# A nanobody on the YjdM C-terminal domain-containing protein: reading the interface edit by edit

## The two chains and the site

Target, Protein YjdM C-terminal domain-containing protein (Pseudomonadota; possibly one domain of it): MSNQDDDYVYDQATGEWRPASEMAATDASALEVRDASGTLLADGDAVVLIKDLKVKGAGQTLKQGTVIKTIRLTDNPEEIDCRHDAIKGLVLRTEFVRKR

Starting binder, a nanobody (VHH): QVQLVESGGGLVQAGGSLRLSCAASGRTDSINEMGWFRQAPGKEREFVAAIKWRSGSTYYADSVKGRFTISRDNAKNTVYLQMNSLKPEDTAVYYCAARTLDRDEDAMLRTTYWGQGTQVTVSS

This is the structural model for those sequences.
């Protein structure tokens, strides 16, 4: 038996899967994460796709120019967790985005 | 797909120790992190411990810090939870979880896989 997944298991913004009461700041603050142009990214930034990207697991294509309103840094400086209304668990490579 | 199998649960007296194991199989090359959650009867599932696969960083719920230690064996795709100084409130079904990401794709999806759980019972 479990509570609702979006309240309990996964913080899509940080890429961590812990209950909300256990969401401390991640140790990712030691990493510099930069977009395709070298601009520094931070948790909560908005980014824009610079090319069309197919999302095979979701059966969708994200078009160039799509805005991801909220990102979260991960422990991999080349990858960001992305909040998207239709696609749970979306991760993009930083080389395919630009800070808005 | 990833399959997770927990083992090592059982009955133990308060103050005792148990070591849980979780073996991952399938597409284990995609695992980014693994961890443990637990659920006692009539309560919500709660986070216990996690380990990030790339960095080795570990995270613990406050209720288990200093008593539980998560560790991993990447060659066996196995994570362990050493539980010391056990208390009756640690009684729960313990679930292994793995977060995966297939980096062969330009836009990727994180997927969480869960084991079936292993019962830990701590008697007073």
């Amino acid at each position: 038996m479990s509570n609702q997944d979006d309240d309990y298991v996964y913080d899509q913004a940080t890429g961590e899967w812990r209950p909300a009461s256990e969401m401390a700041a991640t140790d990712a603050s030691a990493l510099e994460v930069r977009d395709a142009s070298g601009t520094l990214l931070a948790d909560g930034d908005a980014v824009v796709l610079i090319k069309d990207l197919k999302v095979k697991g979701a059966g969708q294509t994200l078009k160039q120019g799509t805005v991801i309103k909220t990102i979260r840094l991960t422990d991999n400086p080349e990858e960001i967790d992305c909040r998207h209304d239709a696609i749970k668990g979306l991760v993009l490579r930083t080389e395919f985005v630009r800070k808005r | 797909q990833v399959q997770l199998v927990e083992s090592g649960g059982g009955l133990v007296q308060a103050g005792g120790s148990l070591r849980l194991s979780c073996a991952a199989s399938g597409r284990t090359d995609s695992i980014n992190e693994m961890g443990w959650f637990r659920q006692a009867p009539g309560k919500e599932r709660e986070f216990v411990a996690a380990i990030k696969w790339r960095s080795g960083s570990t995270y613990y719920a406050d209720s288990v810090k200093g008593r539980f230690t998560i560790s991993r064996d990447n060659a066996k795709n196995t994570v362990y939870l050493q539980m010391n100084s056990l208390k009756p409130e640690d009684t729960a079904v313990y679930y292994c979880a793995a977060r995966t990401l297939d980096r062969d794709e330009d836009a990727m999806l994180r997927t969480t896989y869960w084991g079936q759980g292993t019962q830990v019972t701590v008697s007073s």

Residues are counted sequentially along each chain, not by an antibody scheme. Everything here is computed, not measured: the structures are models, and each verdict comes from a structure prediction model's interface score, not from an assay.

The target site combines a greasy surface with a charged rim. Its strands offer Trp17, Leu53, Val55, Leu90, Val91 and Leu92, while Lys51, Lys54, Lys56, Glu79, Asp81 and Arg93 supply charge nearby. In the starting model, the binder's CDR3 made most of the contacts. Glu33 in CDR1 and Phe37 in the framework reached Trp17.

## CDR3 across the strands and lysines

The first variant carried Met108→Leu + Leu109→Ile, both in CDR3. It scored above the starting design and became the running best. Leu108 kept Met108's contacts with target Glu79 and Val91, and its backbone pairing with Val91, but lost Arg93. Ile109 sat only loosely among Val55, Ile87, Lys88, Gly89 and Leu90, where Leu109 had touched Val55, Gly57 and Ala58. The pose shifted: binder Asp104 gained contact with Val55 and a side-chain hydrogen bond to Lys56's backbone, while Arg103 lost its salt bridge with Glu79. The gains at Asp104 may have outweighed that loss, but the two edits were not separated.

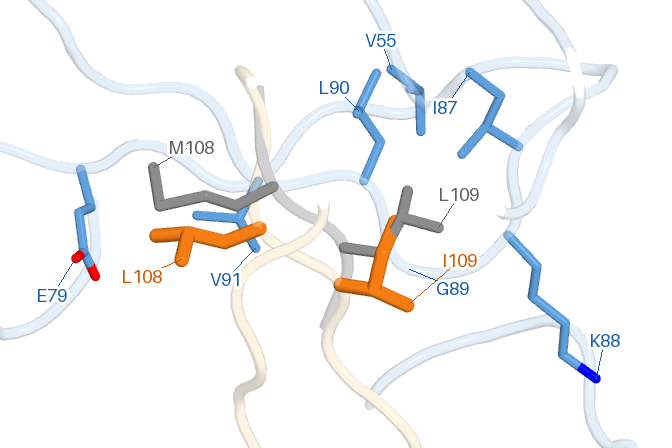
Met108→Leu + Leu109→Ile beside target Val55, Glu79, Ile87, Lys88, Gly89, Leu90 and Val91, with the old side chains gray, the new ones orange and the target blue. These views use one predicted model apiece and draw its polar contacts as dashes; the text counts only contacts that most of the models share.

Next came Leu101→Tyr + Glu105→Gln, also in CDR3. This variant ranked far lower, and the running best stood. Before the change, Leu101 touched target Val91, and Glu105 lay against Lys54 and Lys56. Afterwards the model settled on no reliable pose, so there are no new contacts to interpret. Gln105 had lost the negative charge that suited the two lysines, which is one plausible contribution.

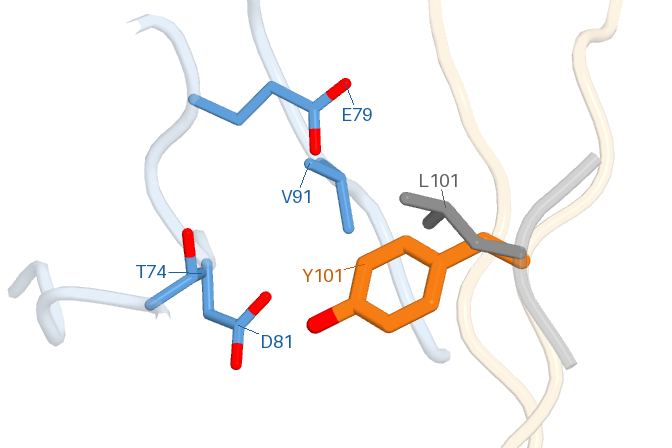
Leu101→Tyr near target Thr74, Glu79, Asp81 and Val91.

Asp104→Asn + Glu105→Tyr altered two neighbouring acids. The predicted effect was strongly negative, so neither edit was kept. Asp104 had touched target Val55 and Lys56, and its side chain had hydrogen-bonded to the backbone of Lys56 and Gly57. Asn104 held no steady contact, and Tyr105 kept Lys56 but not Lys54. Binder Asp106 also lost its hydrogen bonds to Lys54's backbone as the pose shifted. New salt bridges from Asp102 to Lys56 and from Arg103 to Glu79 did not rescue the score. Removing two negative charges beside lysines probably hurt.

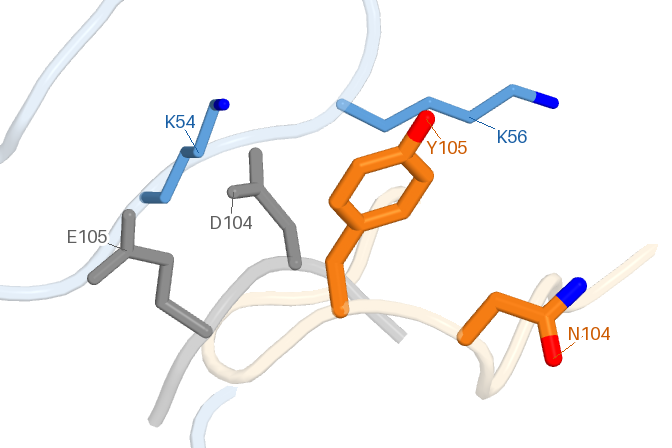
Asp104→Asn + Glu105→Tyr near target Lys54 and Lys56, with the old binder laid onto the new pose.

## The Trp17 side, CDR2 and the acids of CDR3

Gly35→His + Thr112→Ser paired a CDR1 edit with one late in CDR3. The variant scored level with the running best, which stayed unchanged. Gly35 had been only loosely near target Trp17, and His35 found no steady partner. Position 112 had none before or after. The pose shifted and framework Phe37 lost Trp17, yet the score held; the contacts don't explain why.

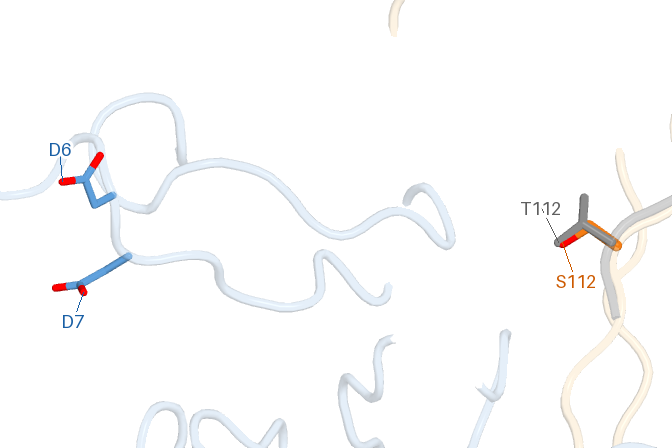
Thr112→Ser near target Asp6 and Asp7.

Arg54→Leu + Asp106→Glu joined a CDR2 edit to a CDR3 one. It was predicted to weaken binding and was not carried forward. Position 54 had no steady target contact with either residue. At 106, Asp had touched target Leu53 and Lys54 and hydrogen-bonded to Lys54's backbone through both its side chain and its own backbone. Glu106 instead formed a salt bridge with Lys51 and touched Leu53 and Phe96. Meanwhile Asp104 lost Val55 and its hydrogen bond to Lys56's backbone. Since Glu keeps the charge, its extra length may be what suited this spot less well.

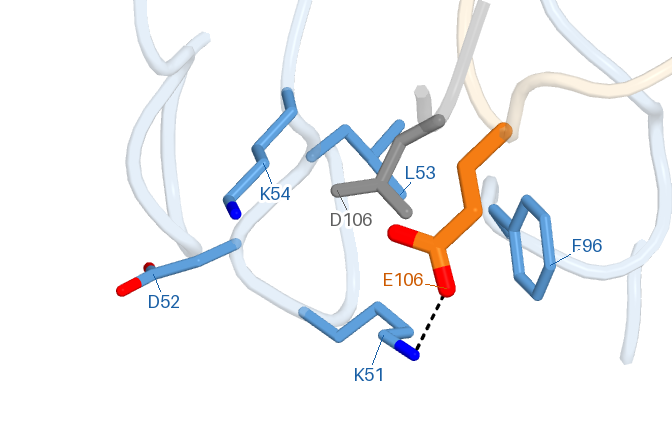
Asp106→Glu near target Lys51, Asp52, Leu53, Lys54 and Phe96.

Tyr59→Val + Glu105→Gln again spanned CDR2 and CDR3. The modelled interface deteriorated sharply, and the running best remained in place. Tyr59 had no steady contact, whereas Val59 touched target Ala20. Gln105 still touched Lys56 and gained a side-chain hydrogen bond to its backbone, but let go of Lys54. Asp104 lost its contacts with Val55 and Lys56. Swapping a charged side chain for a neutral one beside lysines is a likely part of the cost, though Tyr59→Val cannot be cleared.

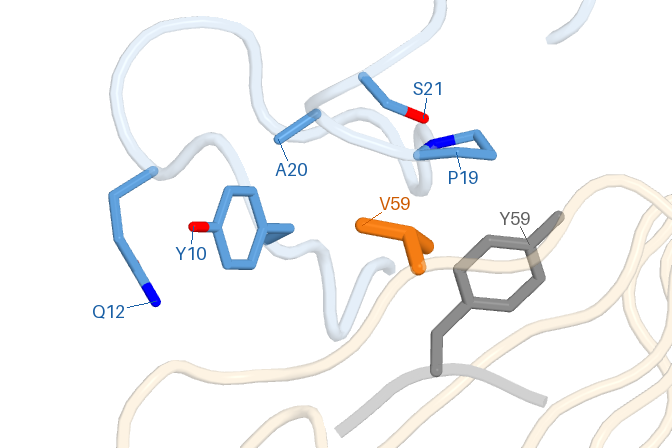
Tyr59→Val near target Tyr10, Gln12, Pro19, Ala20 and Ser21.

Arg54→Ser + Asp104→Gly returned to two positions already tested. The variant ranked lower and was dropped. Ser54, like Arg54, met nothing on the target. Gly104 sat only loosely near Lys56, giving up Val55 and the side-chain hydrogen bonds to the backbone of Lys56 and Gly57. Asp106 lost its own side-chain bond to Lys54's backbone. Asp102 formed a salt bridge with Lys56, but this did not make up the difference. Glycine has no side chain with which to replace Asp104's contacts, the likeliest reason for the drop.

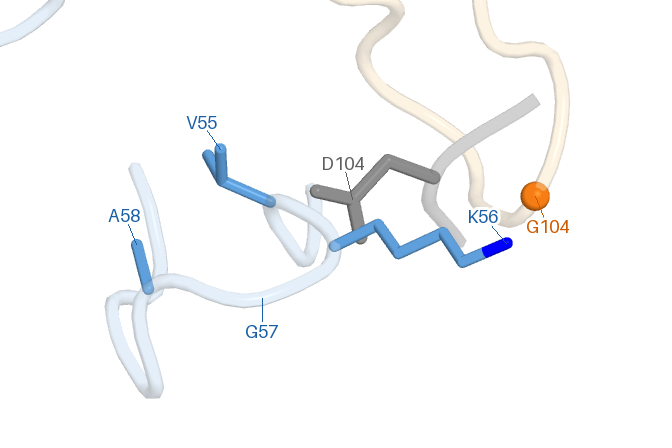
Asp104→Gly near target Val55, Lys56, Gly57 and Ala58.

## Glu33, Asp106 and position 109

Glu33→Phe + Asp106→Val changed an acid in CDR1 and another in CDR3. The variant scored far below the running best, which was retained. Glu33 had rested against target Trp17, and Asp106 had held Leu53 and Lys54. No trustworthy pose emerged, so the new contacts are unknown. Val106 could offer neither a negative charge nor a side-chain hydrogen bond, which may have mattered. Phe33's share cannot be isolated.

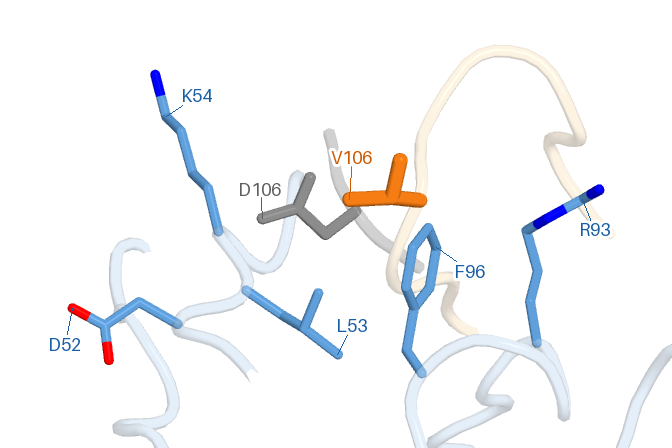
Asp106→Val near target Asp52, Leu53, Lys54, Arg93 and Phe96.

Asp106→Glu + Thr112→Asn came next, both in CDR3. The predicted effect was negative, and the running best did not change. Glu106 behaved as it had beside Leu54: a salt bridge with target Lys51 and contacts with Leu53 and Phe96 replaced the bonds to Lys54's backbone. Asp104 again lost Val55 and its bond to Lys56's backbone. Position 112 had no steady contact either way. Two losses with different, non-contacting partners point towards the longer acid at 106, without proving it.

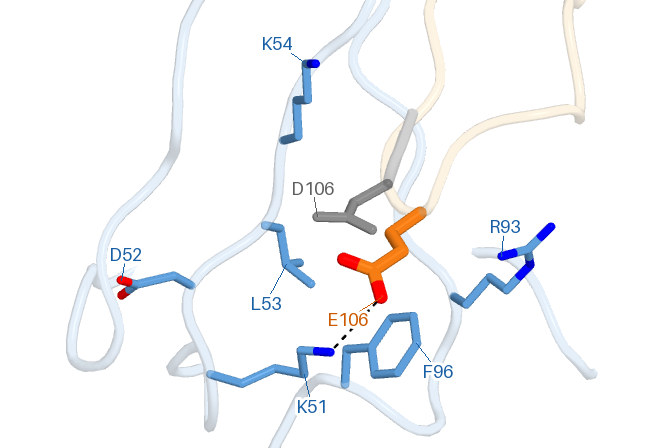
Asp106→Glu near target Lys51, Asp52, Leu53, Lys54, Arg93 and Phe96.

Glu33→Tyr + Ile109→Pro paired CDR1 with CDR3. This variant was predicted to weaken binding severely, and the running best was kept. Glu33 had contacted target Trp17, while Ile109 had lain loosely among Val55, Ile87, Lys88, Gly89 and Leu90. Again the model gave no dependable pose. Proline's rigidity may have disturbed the CDR3 backbone, but the effect of Tyr33 is mixed in.

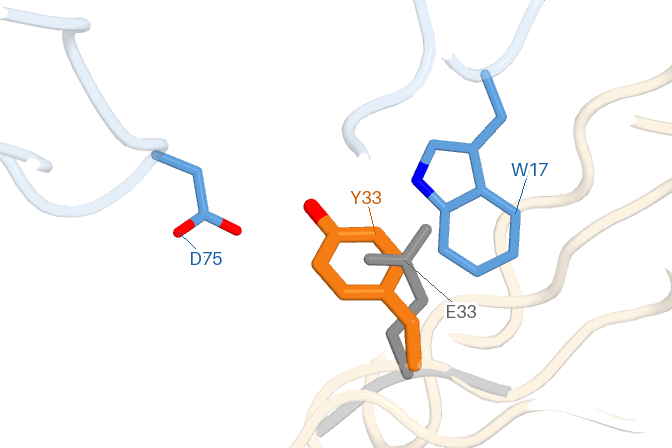
Glu33→Tyr near target Trp17 and Asp75, with the variant laid onto the earlier design's pose.

## The middle of CDR3 and its flanks

Ser55→Gly + Ala107→Val combined a CDR2 edit with one in mid-CDR3. The modelled interface improved, and both edits were carried forward in a new running best. Position 55 had no steady target contact before or after. Ala107 had brushed Lys54, Val55, Leu90, Val91 and Leu92; Val107 made firmer contact with Leu53, Val55, Leu90 and Leu92. Arg103 also no longer sat close to the like-charged Arg93. A larger greasy side chain suits this greasy patch, so Val107 is the likelier source of the gain, though Gly55 was never tested alone.

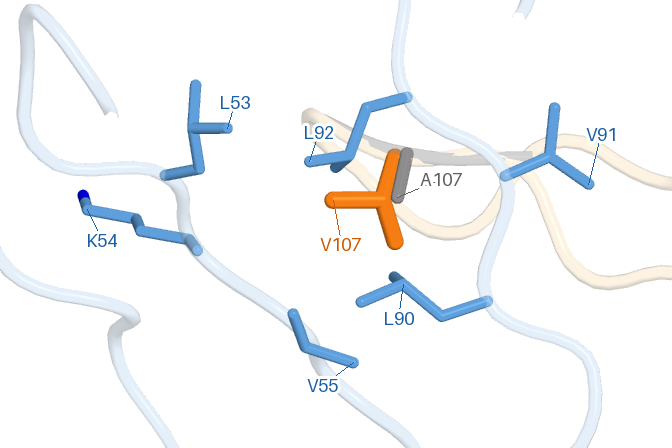
Ala107→Val near target Leu53, Lys54, Val55, Leu90, Val91 and Leu92.

Asp29→Ser + Gly35→Ala placed both edits in CDR1. The score was essentially unchanged, and the running best stood. Neither residue at 29 had a steady target contact. Ala35 did touch Trp17 more firmly than Gly35, and framework Trp114 gained Tyr10 and Trp17. Why these extra contacts brought no predicted benefit is not clear from the model.

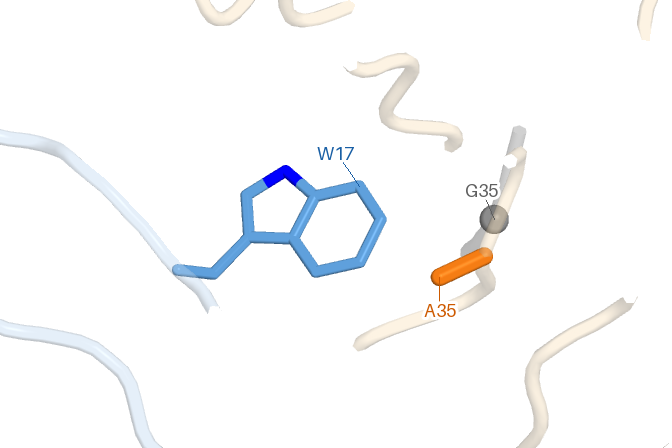
Gly35→Ala near target Trp17.

Tyr59→His + Arg110→Tyr changed CDR2 and the later part of CDR3. The variant ranked about even with the running best and was not adopted. Tyr59 had touched target Pro19; His59 touched Asp6 and Tyr8 instead. Arg110 had formed a salt bridge with Asp81, paired with Gly89 through its backbone and touched Val91. Tyr110 kept the backbone pairing and Val91, and replaced the salt bridge with a hydrogen bond to Asp81. Tyrosine's polar, aromatic side chain may have compensated for the lost charge.

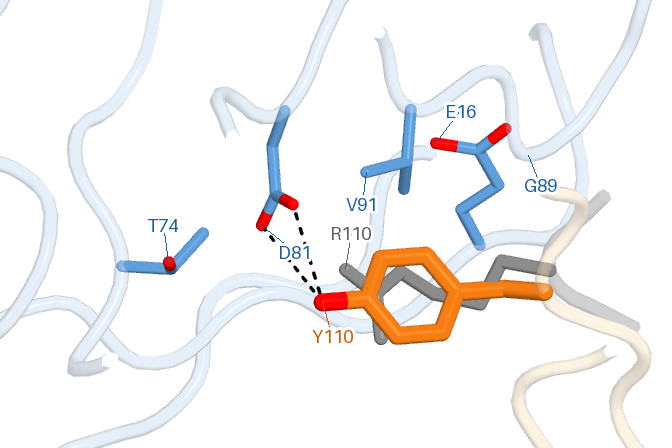
Arg110→Tyr near target Glu16, Thr74, Asp81, Gly89 and Val91.

## Position 109 and the outer loops

Thr58→Ser + Ile109→Lys put a CDR2 edit with a CDR3 one. It scored far below the running best, which was left as it was. Position 58 made no steady contact in either version. Ile109 had loosely neighboured target Ile87, Lys88, Gly89 and Leu90; Lys109 stayed only near Lys88 and Gly89. Asp104 also lost Val55. A positive charge close to Lys88, in place of a greasy side chain, probably fitted poorly.

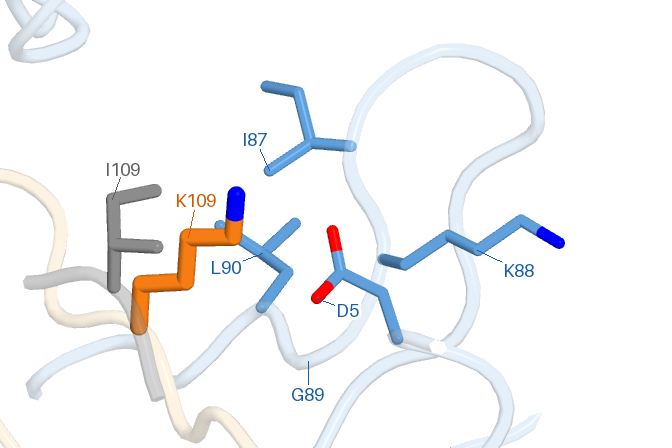
Ile109→Lys near target Asp5, Ile87, Lys88, Gly89 and Leu90.

Gly35→Arg + Ile109→Lys combined CDR1 and CDR3. The variant ranked lower, and its edits were discarded. Arg35 sat loosely near target Tyr8, while Lys109 touched Ile87. In the shifted pose, Glu33, Phe37 and Arg99 all lost Trp17, and Arg103 moved close to Arg93. The loss of Trp17 contacts may account for part of the drop. The contacts don't show why this pair fell less than the previous one.

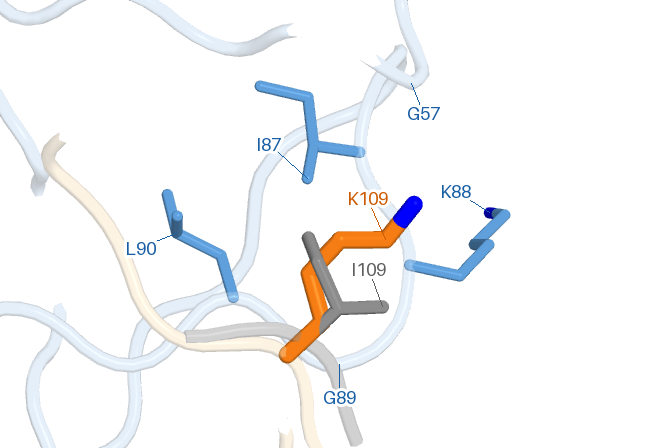
Ile109→Lys near target Gly57, Ile87, Lys88, Gly89 and Leu90.

Ser30→Ile + Arg54→Ser changed CDR1 and CDR2. The variant ranked higher and became the running best, with both edits kept. None of the old or new residues had a steady target contact, and no other contact change was seen. The contacts therefore leave the gain unexplained, and the pair does not reveal which edit mattered.

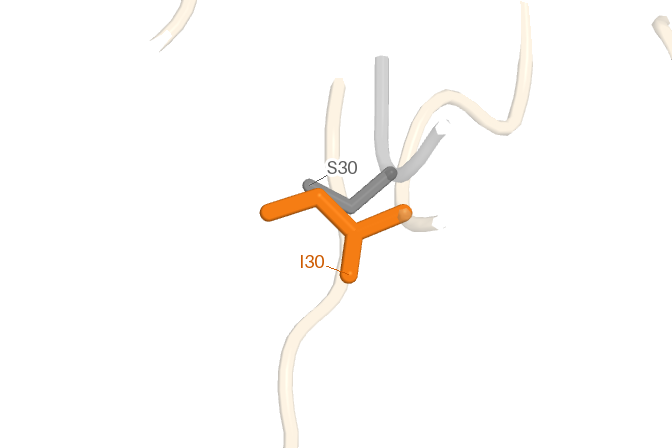
Ser30→Ile, with no target residue close enough to be drawn.

## The resulting design

That variant was the overall best, predicted to bind far better than the starting nanobody. It carried Ser30→Ile, Arg54→Ser, Ser55→Gly, Ala107→Val, Met108→Leu and Leu109→Ile.

Final binder: QVQLVESGGGLVQAGGSLRLSCAASGRTDIINEMGWFRQAPGKEREFVAAIKWSGGSTYYADSVKGRFTISRDNAKNTVYLQMNSLKPEDTAVYYCAARTLDRDEDVLIRTTYWGQGTQVTVSS

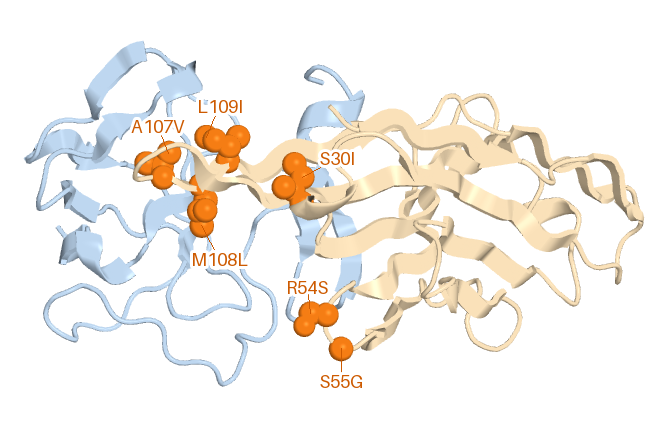
The whole final complex, with the target pale blue, the binder pale orange and side chains that differ from the start shown as orange spheres.

## What this target wants from a binder

The predictions favor keeping CDR3's acids where the target presents lysines and exposed backbone. Asp104 and Glu105 met Lys56, with Glu105 also reaching Lys54; every variant that replaced either acid scored lower. At 106, Asp ranked above both Glu and Val, so a short acid looks preferable. All these edits came in pairs, so the individual costs remain uncertain.

Beside them, the strands favor greasy side chains. Val107 covered Leu53, Val55, Leu90 and Leu92, and Leu108 touched Val91. At 109, Ile was kept, while both variants with Lys and the one with Pro fell; avoid positive charge near Lys88 and be wary of proline. Leu101 also met Val91, but its only replacement was tested alongside a change at 105.

Position 110 needs a partner for Asp81: Arg and Tyr scored alike, so a positive charge is not clearly essential. Around Trp17, keep Glu33, since both aromatic replacements came in variants that fell sharply, though each had a suspect partner. Position 35 tolerated His and Ala in near-neutral pairs, while Arg appeared in a losing one. Finally, the gain with Ile30 and Ser54 is a reminder that residues away from the target can shift a prediction for reasons its contacts don't reveal.